Designing an antibody Fv against a cysteine proteinase inhibitor

The target is a cysteine proteinase inhibitor from Pentapetalae: MNPKTSSFVASSMIISALLQTSFLKFGRLVKVKEQVVAGVIYYLTFEAYDGGNTKVYEAKVWVKPWMNFKQLQEFKLSSVR

The starting Fv, with each chain numbered sequentially (heavy residues marked H:, light L:, target unprefixed): VH: EVQLQQSGAELVKPGASVKLSCTASGFTFTDYYMHWVKQRPEQGLEWIGRIVPVDGDTKYDPKFQGKATITADTSSNTAYLQLSSLTSEDTAVYYCARGLLLDYWGQGTTLTVSS VL: DIVLTQSQKFMSTSVGDRVSVTCKASQNIGTNLAWYQQKPGQSPKALIYSADLRFSGVPDRFTGSGSGTDFTLTISNVQSEDLAEYFCQQTYSELYTFGGGTKLEIK

In silico complex, binder last:
């Protein structure tokens, strides 16, 4: 299994879960950065649609798979496009 | 750290207008949606609307269209709620809250409309 | 409008107990459901988003569950500081709505 492919799939699944808490429709993943800690912190940049308008968002999510733990640390509009 | 500081309590007469403020600090104001929520003792929480400060885009619950106007000033990191043609039904505590998920709320502003 | 019904207005419990607060949506909203805690004299505090995910800083004794129309906030090992009113809120629609609230009293 390609590690980069697995990271991209994991990031897309995290974004899908986040958007279940809002009316936003996922567009595309723009950027992902990972920080290995006790688990992984994902720094996600993605496009989503807000009432037909495309906007860019950033989310910071801490994941510990062995504990079935996910925690949203930050969810905001991106200052970069 | 993160703060949403709301303006002080208001006592106003029916028919007047009022403008409530919510000043942000400890985070980048233009990165977050800003919401206004009304709370009355027996009625619970009612979402009024929200603004996207970076571009001024607003959305209102239909029952507040014509009653409420939400604005933001990115130079002062402040969101505003203006309420017009006040009646006793507007007596409530008004909260601002940030983000799509309402992850932080201001302390609330009590508005009393009394003759 | 999406109506959220919290059928129990008041609930009473004791420290150490487990209590469940329910919320029913008038239509299928998937997992687009959040929970808020409001302690007496305070503003609401975010607890849960996406039906079952905790916000940062929320103790793990608070758990959310459900999807579709039926949702539950469960508080295990209830503490005295959990005395509050609990509100559900839907984010399925851009026109957010809240449940009527459930006041939890601690004996």
């Amino acid at each position: 299994m390609n590690p980069k492919t697995s990271s991209f799939v994991a990031s897309s699944m995290i974004i899908s879960a986040l958007l279940q808490t809002s009316f936003l429709k996922f567009g595309r993943l723009v950027k992902v950065k990972e920080q290995v800690v006790a688990g992984v912190i994902y720094y996600l940049t993605f496009e989503a649609y807000d009432g037909g308008n495309t906007k860019v968002y950033e989310a910071k999510v801490w994941v510990k798979p062995w504990m079935n733990f996910k925690q949203l640390q930050e969810f905001k509009l991106s200052s970069v496009r | 750290e993160v703060q949403l500081q709301q303006s002080g309590a208001e006592l106003v007469k029916p028919g007047a207008s009022v403008k409530l403020s919510c000043t942000a600090s400890g985070f980048t104001f233009t990165d977050y949606y800003m919401h206004w929520v009304k709370q009355r003792p027996e009625q619970g929480l009612e979402w009024i609307g929200r603004i996207v400060p970076v571009d001024g885009d607003t959305k209102y619950d239909p029952k507040f269209q014509g009653k409420a106007t939400i604005t933001a000033d990115t130079s002062s990191n402040t969101a505003y709620l203006q309420l017009s043609s006040l009646t006793s039904e507007d007596t409530a505590v008004y909260y601002c809250a940030r983000g799509l998920l309402l992850d932080y709320w201001g302390q609330g502003t009590t508005l009393t409309v009394s003759s | 409008d999406i109506v959220l019904t919290q059928s129990q207005k008041f609930m009473s419990t004791s420290v150490g107990d487990r209590v469940s607060v329910t919320c029913k949506a008038s239509q299928n909203i998937g997992t687009n459901l959040a929970w808020y805690q409001q302690k007496p004299g305070q503003s609401p505090k975010a607890l849960i988003y996406s039906a079952d995910l905790r916000f940062s800083g929320v103790p793990d004794r608070f758990t959310g569950s459900g999807s579709g129309t039926d949702f539950t906030l469960t508080i295990s090992n209830v503490q005295s500081e959990d005395l509050a009113e609990y509100f559900c809120q839907q984010t399925y629609s851009e026109l957010y709505t809240f449940g009527g609230g459930t006041k939890l009293e601690i004996k």

All structures and binding effects described here are predicted by computation, not measured.

1. Problem: What does H:Y33K+H:L101A+L:T31S+L:S50W, spread over four CDRs, do to the starting design? Solution: It is predicted to weaken binding, so the start remains the baseline. Originally H:Y33 hydrogen-bonds to D50 and Y57, H:L101 rests on F75, L:S50 meets T21 and L:T31 grazes Q20. The candidate cannot be placed reliably on the target, and no single swap can be blamed.

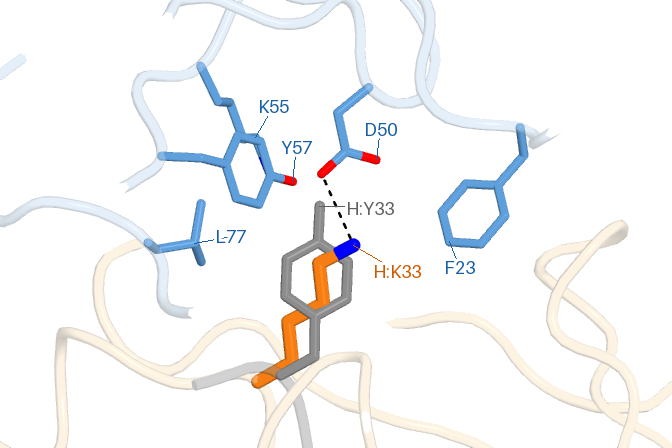
H:Y33K is shown near target D50, Y57 and L77, with the old side chain gray, the new one orange and target residues blue. In every panel, a dashed line is a polar contact in that particular model; the discussion ignores those that don't recur across predictions.

2. Problem: How does L:N32G+L:Y96H, in CDR-L1 and CDR-L3, fare? Solution: The pair is predicted to strengthen binding and becomes the baseline. Glycine gives up asparagine's hydrogen bonds to the backbone of Q20, T21 and S22, while histidine lies against F23 as tyrosine did. New hydrogen bonds join L:T31 to Q20 and the L:R54 backbone to L72, suggesting that the light chain settles differently.

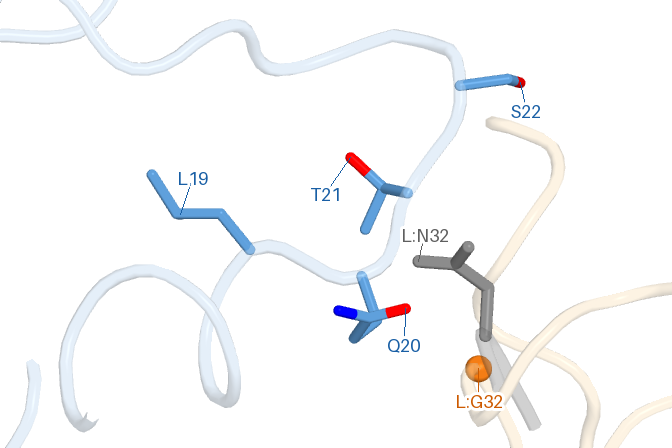
L:N32G is shown beside target Q20, T21 and S22.

3. Problem: What follows from H:D31V+H:L100F, in CDR-H1 and CDR-H3? Solution: Predicted binding weakens, and the baseline stays. Valine keeps the backbone hydrogen bond to L77 but loses the salt bridge to K76. Phenylalanine adds L24 to leucine's contacts with F23 and F75. The lost charge pair may outweigh the added packing, though the two effects are not separated.

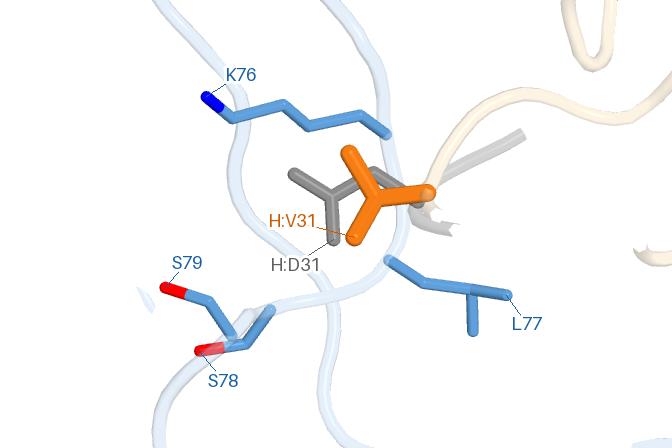
H:D31V appears with target K76 and L77.

4. Problem: Does removing a charge from CDR-L3 with L:E94Q matter? Solution: Binding is predicted to stay about the same, and the swap is not kept. Glutamine preserves the F23 contact and removes a negative charge near D50. Any relief may be offset by the loss of the hydrogen bond between L:T31 and Q20.

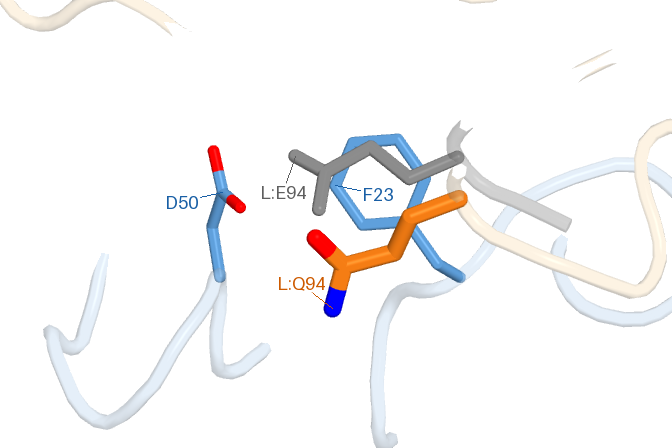
L:E94Q is drawn with target F23 and D50.

5. Problem: What about H:K59N+L:R54L, which takes a positive charge from both CDR-H2 and CDR-L2? Solution: This candidate is predicted to strengthen binding and is carried forward. Neither residue at H:59 holds a steady target contact, and L:L54 keeps arginine's backbone hydrogen bonds to K70 and L72. Less positive charge near the target's lysines might help, but the direct contacts do not explain the gain.

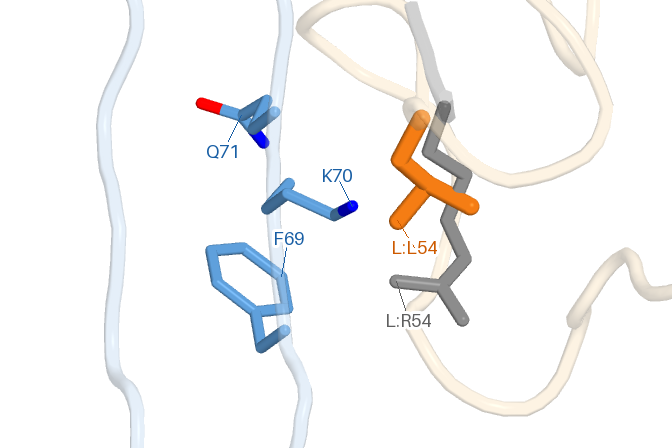
L:R54L is shown by target F69, K70 and Q71.

6. Problem: What happens when L:T91V replaces a hydroxyl with a methyl in CDR-L3? Solution: Predicted binding is essentially unchanged, and so the baseline stands. Valine, like the similarly shaped threonine, only brushes Q20, T21 and F23, probably too lightly for the difference in polarity to count.

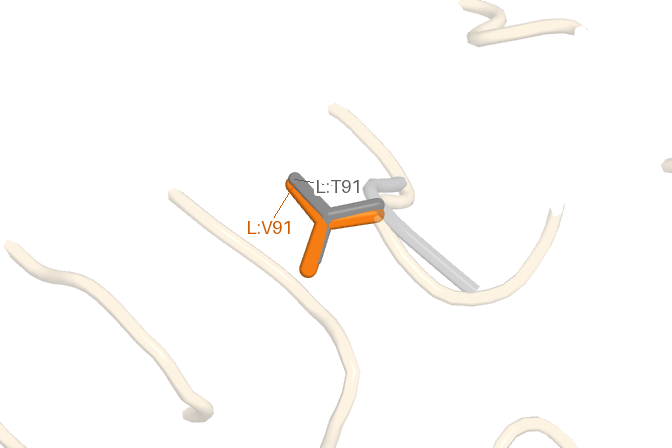
L:T91V is shown with no target residue close enough to draw.

7. Problem: How does L:L33V+L:H96Y, shortening a CDR-L1 residue and restoring the CDR-L3 tyrosine, compare? Solution: It is predicted to weaken binding and is set aside. Tyrosine sits more fully on F23 than histidine does, and valine gains a glancing contact with T21. However, L:Y92 loses its packing against T21 and its hydrogen bonds to S22, which may cost more than is gained.

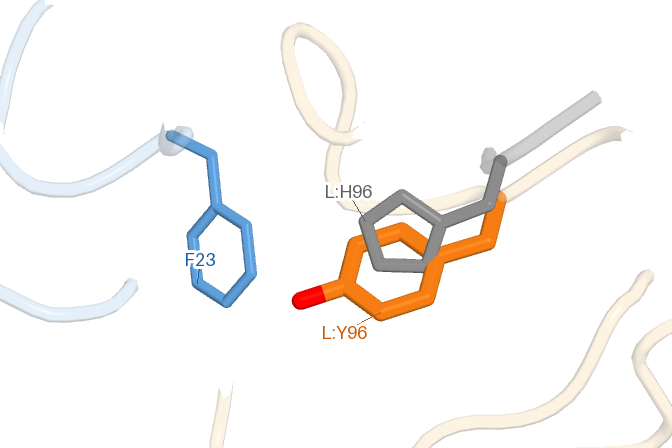
L:H96Y appears next to target F23.

8. Problem: And if that tyrosine comes with a CDR-H3 proline, as H:L100P+L:H96Y? Solution: No clear change in binding is predicted, and neither swap is adopted. Proline contacts Y57 and F75 where leucine contacted L24 and F75, and tyrosine again meets F23. Meanwhile L:Y92 stops packing against T21 and S22, so gains and losses may cancel.

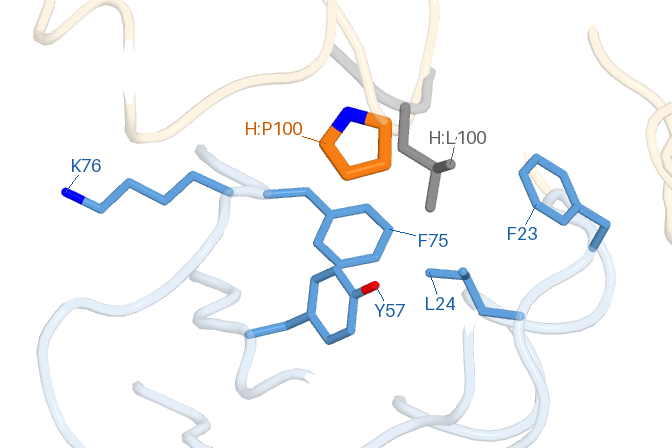
H:L100P is drawn among target F23, L24, Y57 and F75.

9. Problem: What comes of remodelling CDR-L3 with L:T91V+L:Y92N+L:L95T+L:H96Y? Solution: Together the swaps are predicted to strengthen binding, giving a new baseline. L:V91 now nestles against T21, S22 and F23, while L:Y96, H:Y33 and H:L100 also close around F23. L:N92 gives up tyrosine's contacts with T21 and S22, and L:95 has no steady contact before or after. Since valine alone made little difference in candidate 6, its neighbours may be what lets it reach the target.

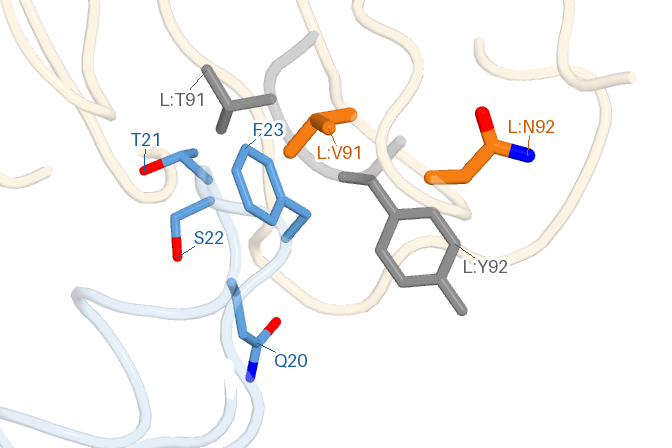
L:T91V and L:Y92N are shown with target Q20, T21, S22 and F23.

10. Problem: What if L:G32N+L:L54R+L:V91T+L:T95L returns starting residues to all three light-chain CDRs? Solution: Binding is predicted to weaken sharply, and the baseline holds. Asparagine bonds to the Q20 backbone, but L:T91 retains only a faint touch on T21, and L:R54 lacks the backbone bonds to K70 and L72. Arginine made those bonds earlier, so their loss probably reflects a wider shift of the light chain.

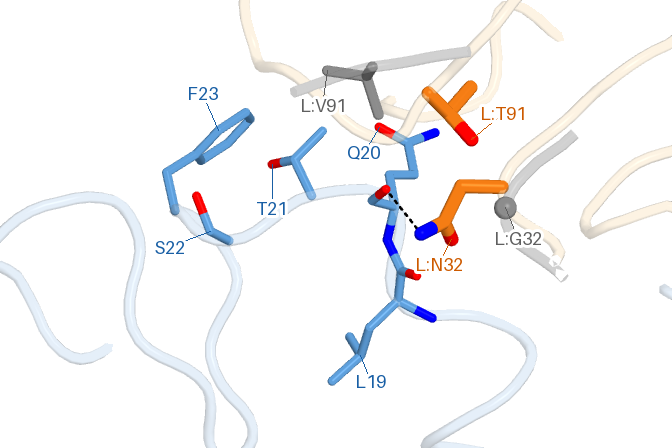
L:V91T and L:G32N appear along target residues L19 to F23.

11. Problem: What does a larger side chain in CDR-H2, H:V52Y, do? Solution: The swap is predicted to weaken binding and is dropped. Valine hardly reaches D50, K55 and L77, whereas tyrosine presses against the latter two. The salt bridge from H:R50 to D50 disappears, suggesting that the ring gains its contacts by displacing a more useful one.

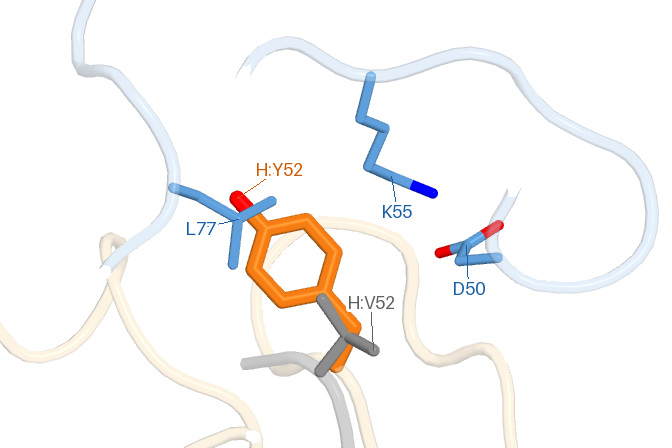
H:V52Y is shown near target D50, K55 and L77.

12. Problem: What is the effect of L:G32N alone in CDR-L1? Solution: Weaker binding is predicted, so glycine stays. Glycine hydrogen-bonds to Q20 through its own backbone, while asparagine leans on Q20 and bonds to the target's backbone. Neighbouring L:T31 then loses its hydrogen bonds to Q20. Having no side chain at L:32 plausibly lets the whole loop fit better.

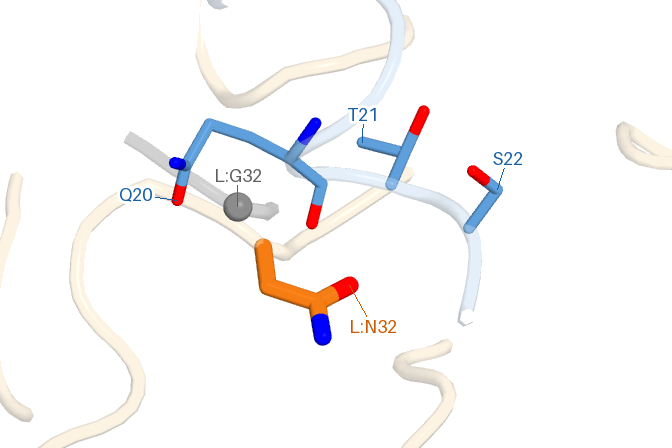
L:G32N is drawn beside target Q20, T21 and S22.

13. Problem: How does that swap behave alongside a CDR-H2 lysine, in H:V52K+L:G32N? Solution: This pair is predicted to weaken binding greatly and is discarded. No dependable bound arrangement emerges, so the new contacts are unknown. The drop exceeds that of L:G32N alone, which implicates the lysine, perhaps because it puts a long, positive side chain near K55 and H:R50.

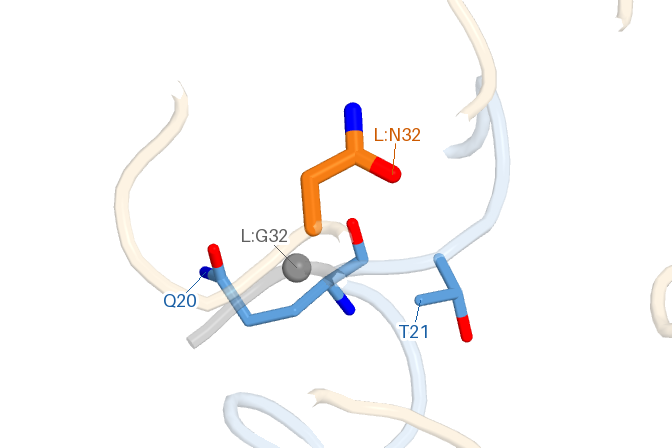
L:G32N appears with target Q20 and T21.

14. Problem: What happens when H:Y32D+H:Y33I replaces two adjacent CDR-H1 tyrosines? Solution: Predicted binding weakens severely, and both tyrosines remain. In the baseline, H:Y32 lies against K76, while H:Y33 contacts F23 and L77 and hydrogen-bonds to D50 and Y57. The candidate has no trustworthy placement. Isoleucine cannot make those side-chain hydrogen bonds, a likely cost, although the aspartate may contribute too.

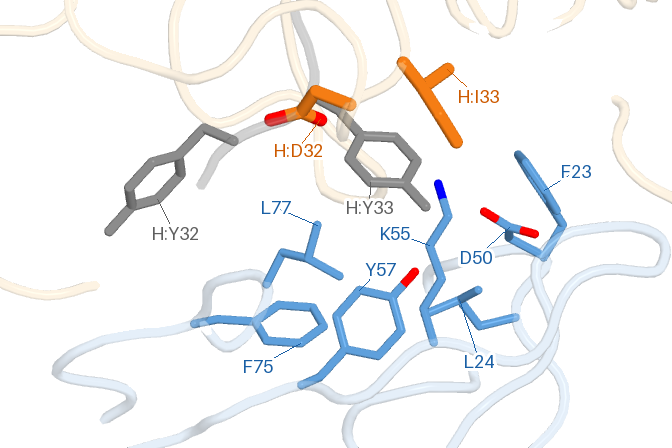
H:Y33I and H:Y32D are shown with target F23, D50, Y57 and L77.

15. Problem: How does arginine fare in CDR-H2, in H:V52R+L:G32N? Solution: A large weakening of binding is predicted, leaving the baseline in place. Unlike valine, arginine forms a salt bridge with D50 and packs against K55 and L77, but it brings its positive charge close to K55, and H:R50 loses its own bridge. L:N32 touches Q20 without glycine's hydrogen bond. As with lysine, bulk and charge at H:52 seem to add to the asparagine's cost.

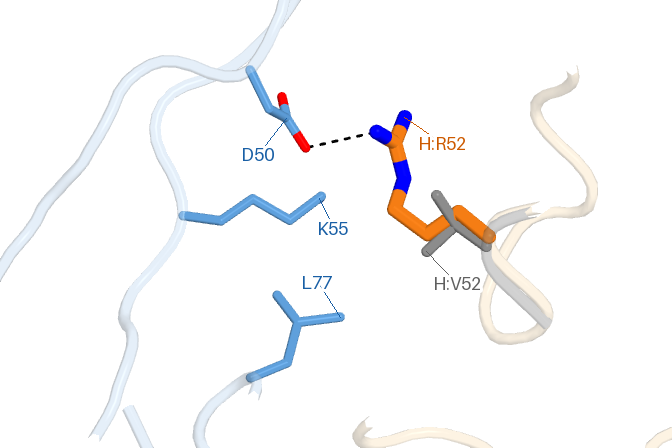
H:V52R is drawn near target D50, K55 and L77.

16. Problem: What does reversing a CDR-H2 charge with H:R50E bring? Solution: It is predicted to weaken binding, so arginine is retained. Glutamate still contacts F23 but cannot pair with the equally negative D50, and L:T31 also loses its hydrogen bonds to Q20. The missing salt bridge is the simplest explanation.

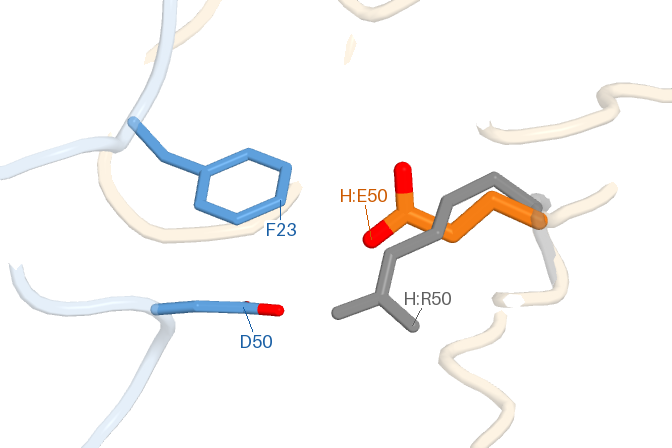
H:R50E appears beside target F23 and D50.

17. Problem: How does an aromatic ring in CDR-H3, from H:L101Y, affect the design? Solution: Binding is predicted to weaken markedly, and leucine stays. Tyrosine keeps the contacts with T21 and F75, adds L18, S22 and L72, and hydrogen-bonds to the L18 backbone. Yet H:L100 comes off Y57 and L:T31 loses its bonds to Q20, as though the ring wedges the surrounding interface open.

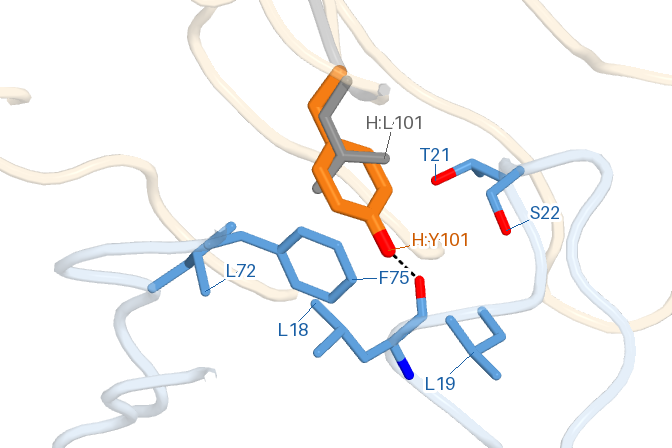
H:L101Y is shown among target L18, T21, S22, L72 and F75.

18. Problem: What does H:L100P do by itself in CDR-H3? Solution: It is predicted to strengthen binding and joins the baseline. Proline keeps Y57 and F75 but gives up leucine's contacts with F23 and L24. Elsewhere L:A34 gains T21, L:L53 gains L18, and L:E94 no longer sits close to the like-charged D50. A compact, rigid residue may let the Fv seat better. Candidate 8 had a different CDR-L3 and a second swap, so the benefit may depend on context.

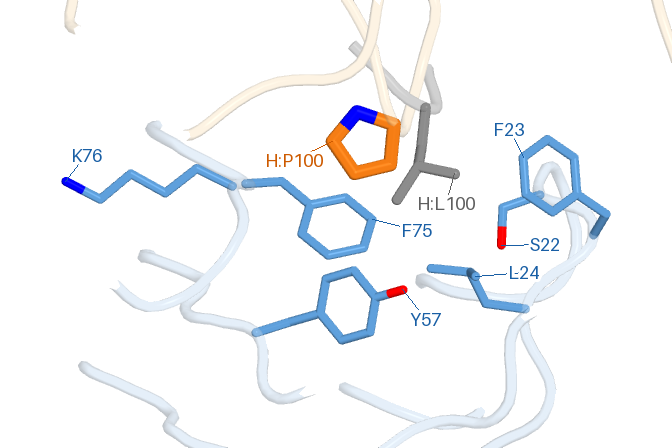
H:L100P is drawn with target F23, L24, Y57 and F75.

The best design overall is candidate 18, which carries H:K59N+H:L100P+L:N32G+L:R54L+L:T91V+L:Y92N+L:L95T and is predicted to bind far more strongly than the start, with a confidently modelled interface: VH: EVQLQQSGAELVKPGASVKLSCTASGFTFTDYYMHWVKQRPEQGLEWIGRIVPVDGDTNYDPKFQGKATITADTSSNTAYLQLSSLTSEDTAVYYCARGPLLDYWGQGTTLTVSS VL: DIVLTQSQKFMSTSVGDRVSVTCKASQNIGTGLAWYQQKPGQSPKALIYSADLLFSGVPDRFTGSGSGTDFTLTISNVQSEDLAEYFCQQVNSETYTFGGGTKLEIK

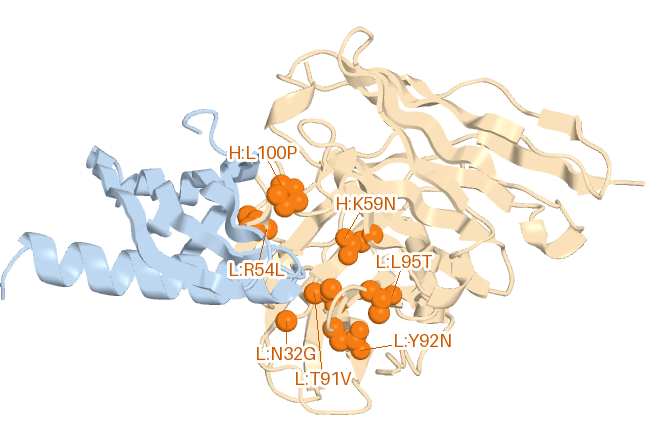
The final complex is shown with the target pale blue, the binder pale orange and side chains that differ from the start as orange spheres.

What, then, does this target want from a binder? Around T21, F23, Y57 and F75, the predictions favor modestly sized nonpolar side chains: proline at H:100, leucine at H:101 and valine at L:91, the last within a remodelled CDR-L3 where L:Y96 meets F23. For D50 they favor a hydrogen-bonding tyrosine at H:33 and a positive partner at H:50. The target's lysines are met by acids in the final model, with H:D31 at K76, H:D55 at K55 and L:D52 at K70. Backbone fit appears to matter too, with glycine preferred at L:32 beside Q20 and the CDR-L2 main chain bonding to K70 and L72.

The predictions argue against bulky or positive residues at H:52, glutamate at H:50, tyrosine at H:101, asparagine at L:32 and replacing the two CDR-H1 tyrosines together. Above all, they favor side chains that leave their neighbours' interactions intact, since a larger residue can touch more of this target and still lower the predicted binding strength.